Side-chain preferences of a nanobody against the kinase RsbW

The surface that this nanobody covers on the serine/threonine-protein kinase RsbW from Saccharopolyspora is formed mainly of β-strands, where charged and polar side chains lie among small and branched nonpolar ones. All structures and binding effects described here are computed, and none has been measured.

Target sequence: MTEGAAASPEESTVVEIRIAARPGQLPVLRAVVGDLAMRSDFDVDAIADLRLAVEEACASLVQLAQPGSWLSCQLSSDAVQFAMTAEVESADGAGPRTDTFSWRVLTALADKVSTEVVAVHPGSDHLVRIELIKTRTVGP

Starting nanobody: DVQLQESGGGLVQAGGSLRLSCAASGSPSFIMDWGWWRQAPGKEREFVARITLARRTYLADSVKGRFTISIDSAENTLALQMNRLKPEDTAVYYCFAYFFEEYWGQGTQVTVSS

In silico complex, binder last:
């Protein structure tokens, strides 16, 4: 038995995705997340949680995005963890509310979650960003 | 932990060019918000250039038109192309990245002689 071995700790896959900031585009992200997490030997439940976490995070960002703008996402997976950073452009400088049920779901599904609002320059639109990490669990 | 290693510094005559590189390693193996800062002797560290996830670039006024910042996500490296260098550009250049927390390289010396 030598086929299908998980990637070594020194090997990782980075995927960059830019899609229209619309809810209908999110299944693409979900599919990519599932594939990346599987290649890094995450278990079935962790993969399901991660797919949902990414979708919840990106859906929150899409709601804040300027019409006609992009959702930019960088995904990484290796033997240690799965990581995502996603961002949109927003005119009003408000980030995702962190006192909502949606945010609590997100933080329950991922091991670390944060959000930032960054002004690109004075008088400009803002970048609204969510970062998350899911650590691969080593079983008993 | 993310680790940053700069390279490409050195001595160059005014008007010359240098290309700095910063390799990111560790877990996760990507960097999404990173750039370059510099510190001249006796001065505070100052912003040079930044590139965002969406690949928007921002440069300090003092280097606009002369420096170009770029990223190679497949190799997880950041580059700073510095053209028409001036003695005022002499400094230690630091690679900077952010992912949940700030990460800094050890710095690489750039010296521009007259």
């Amino acid at each position: 038995m030598t086929e299908g071995a998980a990637a070594s700790p020194e090997e990782s896959t980075v995927v960059e995705i830019r899609i229209a900031a619309r809810p209908g585009q999110l299944p693409v992200l979900r599919a990519v997340v599932g594939d990346l997490a599987m290649r890094s030997d995450f278990d079935v439940d962790a993969i399901a949680d991660l797919r949902l976490a990414v979708e919840e995070a990106c859906a929150s960002l899409v709601q804040l995005a300027q019409p006609g703008s992009w959702l930019s996402c960088q995904l990484s997976s290796d033997a240690v963890q799965f990581a995502m950073t996603a961002e949109v452009e927003s005119a009003d400088g408000a980030g995702p509310r962190t006192d909502t049920f949606s945010w609590r779901v997100l933080t329950a599904l991922a091991d670390k979650v944060s959000t930032e609002v960054v002004a690109v320059h004075p008088g400009s639109d803002h970048l609204v960003r969510i970062e998350l990490i899911k650590t691969r669990t080593v079983g008993p | 932990d993310v680790q940053l290693q700069e390279s490409g510094g050195g001595l160059v005559q005014a008007g010359g060019s240098l290309r700095l590189s910063c390799a990111a390693s560790g877990s996760p193996s990507f960097i999404m918000d990173w750039g370059w800062w510099r510190q001249a002797p006796g001065k505070e560290r100052e912003f040079v250039a930044r590139i965002t996830l969406a690949r928007r670039t921002y440069l300090a006024d003092s280097v606009k038109g002369r420096f170009t910042i770029s990223i190679d996500s497949a190799e997880n490296t950041l580059a700073l192309q510095m053209n028409r260098l001036k003695p005022e550009d002499t400094a230690v250049y630091y690679c900077f990245a952010y992912f949940f927390e700030e990460y800094w390289g050890q710095g690489t010396q750039v010296t521009v002689s007259s």

Numbering is sequential along each chain and follows no antibody scheme. In the starting model, the binder's CDR1 loop reaches target V14, Q74, A83 and R129, CDR2 lies across T85, E87 and L127, and CDR3 covers K112 to S114 and E131 to I133. Each mutant derives from the best design so far, the incumbent. Mutated residues always belong to the binder, and their contact partners to the target.

1. D33Y+F100R replaces D33, which forms a salt bridge with R129, and F100, whose ring rests on K112 to S114 and E131 to I133. When the pair is applied, contact with the target should weaken. The mutant cannot be placed reliably, plausibly because it gives up both a charge pair and a broad aromatic contact.

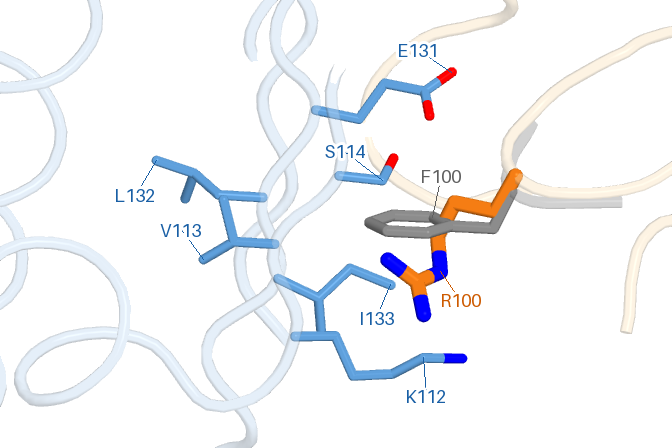
F100R overlaid on the earlier pose near target K112 to S114 and E131 to I133, with the old side chain gray, the new one orange and target residues blue. In every panel, a dashed line is a polar contact in that particular model; the description keeps to bonds found in a majority of the models.

2. F30L+M32N+A54S+Y98H alters all three loops. F30 lies against V14 and Q74, M32 grazes Q74, A54 grazes S72 and E87, and Y98 hydrogen-bonds to E116. According to the structural model, the combination increases binding, and it becomes the incumbent. L30 meets Q74, S76, A83 and M84, N32 hydrogen-bonds to T85 and E131, and S54 hydrogen-bonds to E87, while H98 only brushes E116 and E131. Small polar groups may suit these exposed strands, although no single mutation can be credited.

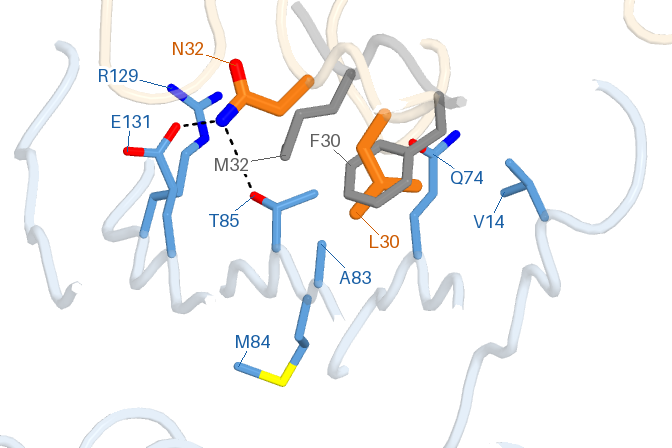
F30L and M32N with target V14, Q74, A83, T85, R129 and E131.

3. L53D+S54N changes L53, which spans S72 to Q74 and T85 to E87, and S54, the hydrogen-bond partner of E87. Against the incumbent, predicted binding is far weaker. No dependable binding geometry emerges. Aspartate probably sacrifices leucine's packing while bringing a negative charge close to target E87.

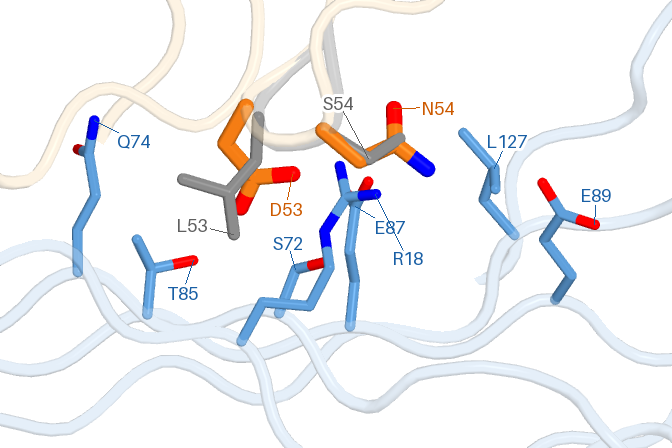
L53D and S54N overlaid on the earlier pose near target S72, Q74, T85 and E87.

4. R55Y+H98Y replaces R55, salt-bridged to E16, and H98, lightly in contact with E116 and E131. The modelled consequence is greatly weakened binding. The binder's position becomes uncertain, so the cost of removing the charge pair cannot be separated from that of restoring the larger ring.

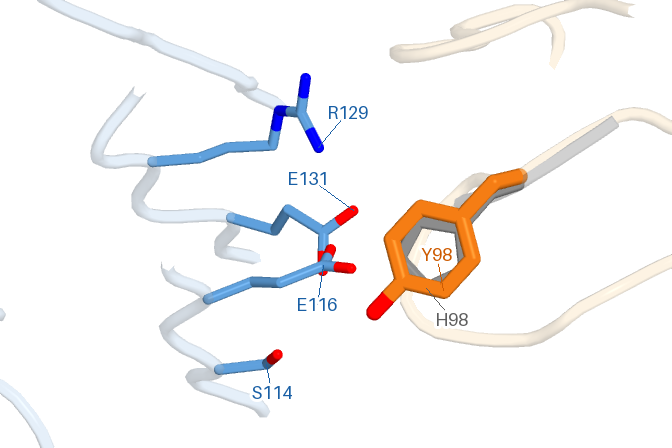
H98Y overlaid on the earlier pose near target S114, E116, R129 and E131.

5. S27G+D33I changes S27, which now lacks a stable contact, and D33, which pairs with R129 but also lies near the like-charged E116. With these mutations, the binder is expected to bind much less tightly. No trustworthy complex results. The salt bridge may be worth more than any relief from repulsion, though glycine could also loosen the loop.

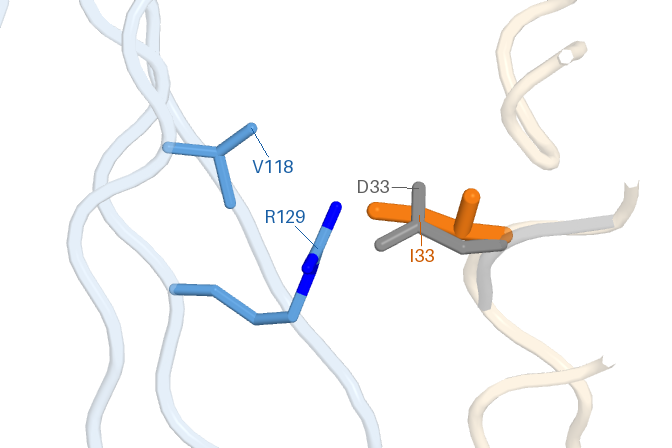
D33I overlaid on the earlier pose near target V118 and R129.

6. D33N+L53S neutralizes the partner of R129 and shortens the leucine lying across Q74, T85 and their neighbours. Computed against the incumbent, the outcome is strongly negative for binding. The mutant finds no settled orientation, perhaps because asparagine preserves aspartate's shape without its charge and serine offers little nonpolar surface.

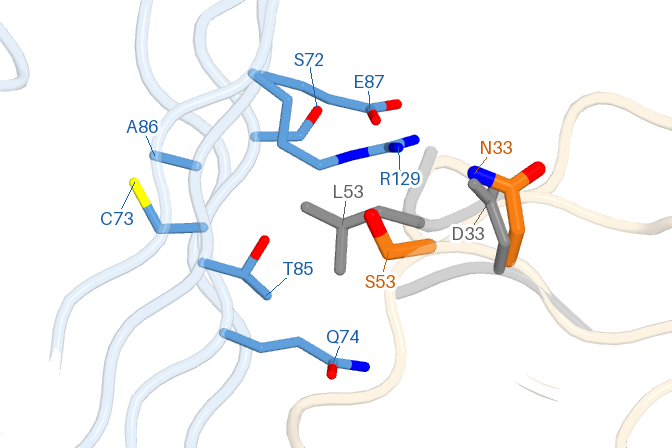
L53S and D33N overlaid on the earlier pose near target Q74, T85, E87 and R129.

7. T52R+F99L replaces T52, which touches L127, and F99, which sits against A83, E131 and I133. When both are applied, contact with the target should weaken sharply. The new contacts cannot be read with confidence. A long, charged arginine may be ill suited beside target L127, and leucine may not reproduce the packing of a flat ring.

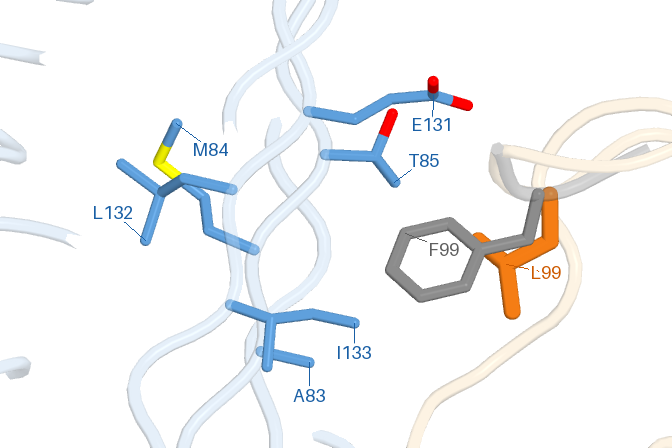
F99L overlaid on the earlier pose near target A83, E131 and I133.

8. I31L+T52L changes I31, marginally in contact with Q74, and T52, which rests on L127. According to the structural model, the pair increases binding, and it is carried forward. L52 keeps the L127 contact, while L31 has no persistent partner. Elsewhere, binder N32 and H98 gain hydrogen bonds to Q74 and R129 respectively, binder S29 loses its bond to S76, and binder L30 leaves Q74 and M84. A better hydrophobic match at position 52 is plausible, but these wider shifts may also contribute.

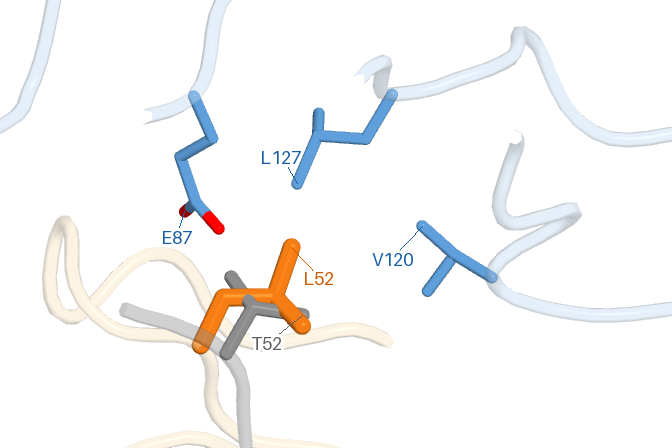
T52L with target E87, V120 and L127.

9. S54G+E102N replaces S54, which by now only grazes S72 and E87, and E102, which lies near the similarly negative E116. Against the incumbent, predicted binding is stronger, and the mutant takes its place. G54 skims E16, and N102 makes no lasting contact. Binder D33 gains packing against R129, whereas binder L30 leaves S76, N32 loses its hydrogen bond to Q74, and R55 loses its salt bridge to E16. Relief of charge repulsion may explain the gain, which the other contacts do not readily account for.

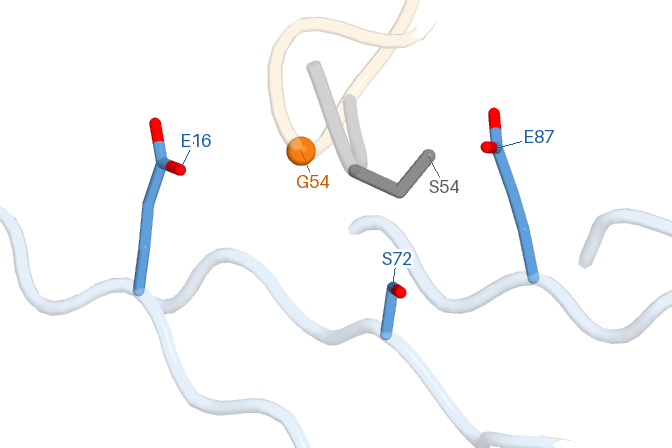
S54G with target E16, S72 and E87.

10. G26Y+F99A enlarges G26, which has no regular partner, and truncates F99, now resting on I133. The predicted consequence is much weaker binding. The complex is too uncertain to interpret, but alanine probably leaves target I133 uncovered, and tyrosine may restrict the backbone where glycine allowed freedom.

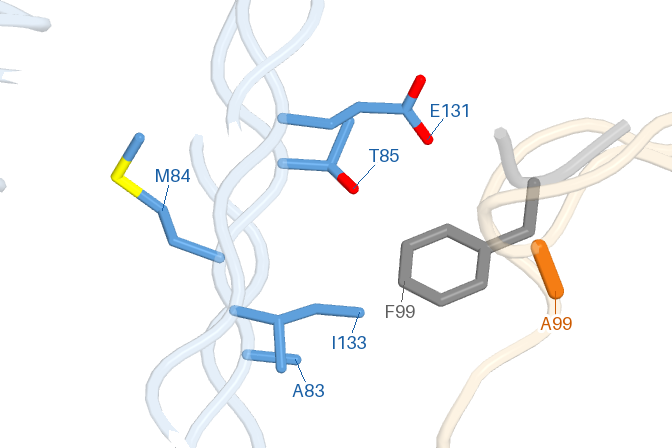
F99A with target A83, E131 and I133.

11. L30F+N32R+L52I+H98Y combines two reversions with two new residues. L30 brushes Q74, S76, Q81 and A83, N32 touches Q74 and hydrogen-bonds to T85, L52 now meets V120, and H98 hydrogen-bonds to E131. With this set, the binder is expected to bind far less tightly. No reliable arrangement is found. Larger side chains at 30, 32 and 98 could crowd the interface, though the cause cannot be isolated.

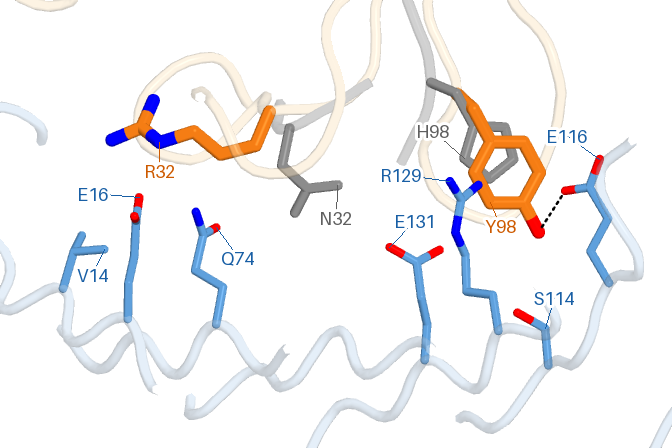
H98Y and N32R with target Q74, E116, R129 and E131.

12. G26Q+L53F changes the unengaged G26 together with L53, which contacts E16, S72 to Q74, T85 and E87. Computed against the incumbent, the outcome is heavily negative for binding. F53 reaches the same residues, but binder R56 loses its salt bridge with E89, and binder R55 approaches the positive target R18. The bulkier ring may shift CDR2 into poorer charge pairing, although an effect of Q26 is not excluded.

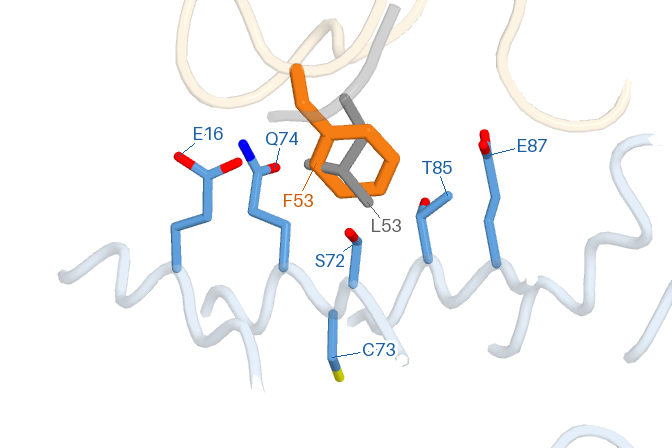
L53F with target E16, S72, C73, Q74, T85 and E87.

13. L30S+F99P replaces L30, loosely associated with Q74, S76, Q81 and A83, and F99, which covers I133. When the pair is applied, contact with the target should weaken greatly. The binder has no well-defined placement, possibly because both sites lose hydrophobic bulk and proline constrains the CDR3 backbone.

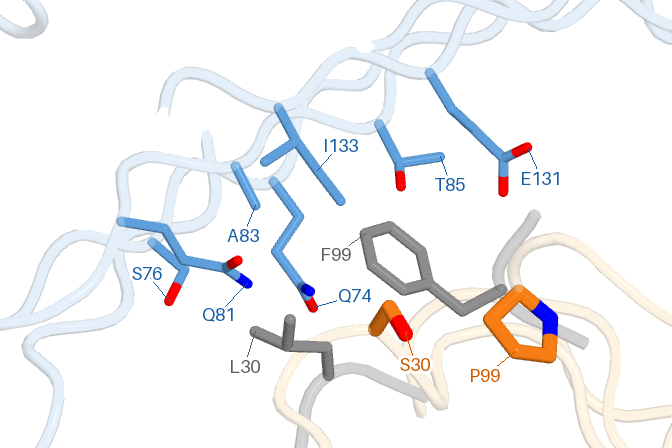
L30S and F99P overlaid on the earlier pose near target Q74, S76, A83 and I133.

14. L30D+F99H alters the same light contact near A83 and the same ring over I133. According to the structural model, the pair decreases binding by a wide margin. The geometry is again unresolved. Histidine, though aromatic, may be too polar for this patch, and aspartate would be costly to bury.

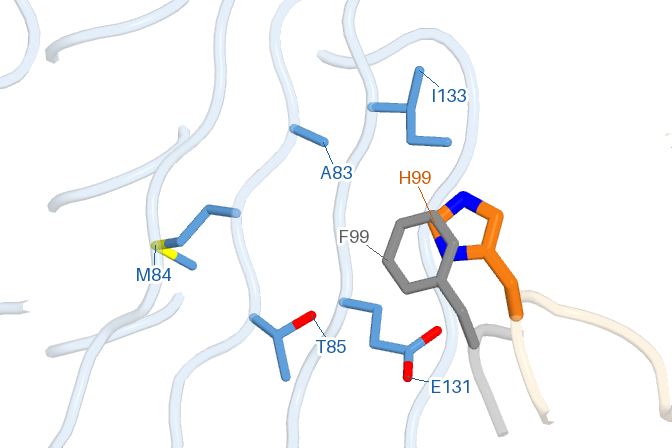
F99H with target A83, E131 and I133.

15. N32S+H98Y changes N32, which lies against Q74 and hydrogen-bonds to T85, and H98, which hydrogen-bonds to E131. Against the incumbent, predicted binding is far weaker. S32 retains the T85 bond but not the packing, while Y98 hydrogen-bonds to E116 and leans on R129 and E131. Binder R55 regains its salt bridge with E16 as binder L53 leaves that residue. Reduced packing at 32 may matter, but the contacts do not explain so large a decline.

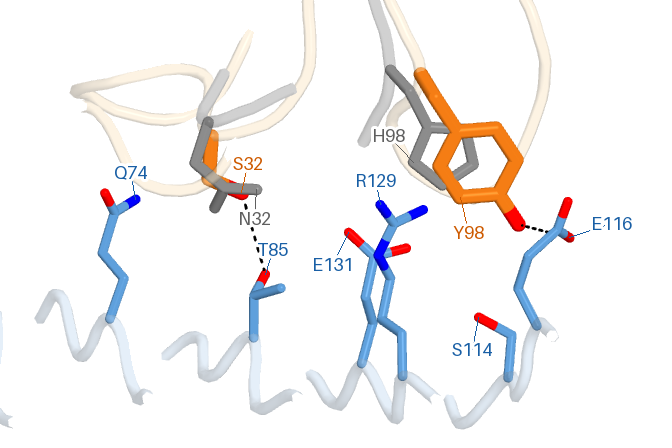
H98Y and N32S with target Q74, T85, E116, R129 and E131.

The best design overall is mutant 9, carrying F30L+I31L+M32N+T52L+A54G+Y98H+E102N. It is predicted to bind far better than the starting nanobody, and its interface is modelled with moderate confidence.

Final nanobody: DVQLQESGGGLVQAGGSLRLSCAASGSPSLLNDWGWWRQAPGKEREFVARILLGRRTYLADSVKGRFTISIDSAENTLALQMNRLKPEDTAVYYCFAHFFENYWGQGTQVTVSS

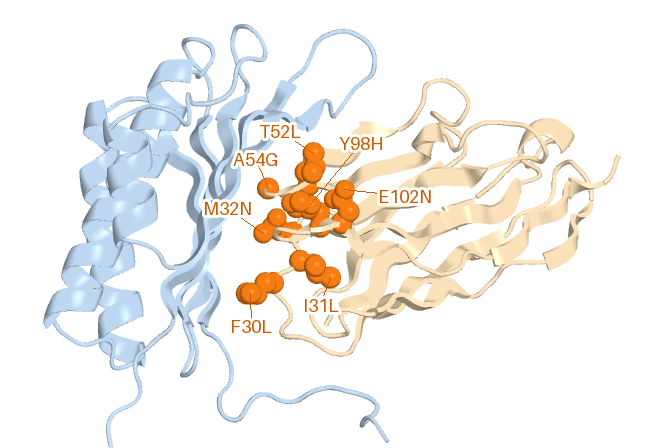
The whole final complex, with the target pale blue, the binder pale orange and side chains that differ from the start as orange spheres.

Because every mutant combines mutations, preferences at single positions remain inferences. The predictions favor hydrophobic anchors on the binder: leucine at 52 beside target V120, leucine at 53 across Q74 and T85, and phenylalanines at 99 and 100 over I133, with F100 also reaching K112 to S114. Around these, they favor compact hydrogen-bonding residues, binder N32 for target T85 and binder H98 for target E131, and complementary charges, binder D33 for target R129 and binder R56 for target E89. They disfavor removing the charge at 33, a polar or aromatic residue at 53, arginine at 52, and smaller or more polar residues at 99. More tentatively, they argue against tyrosine at 98 and an acidic side chain at 102, near target E116.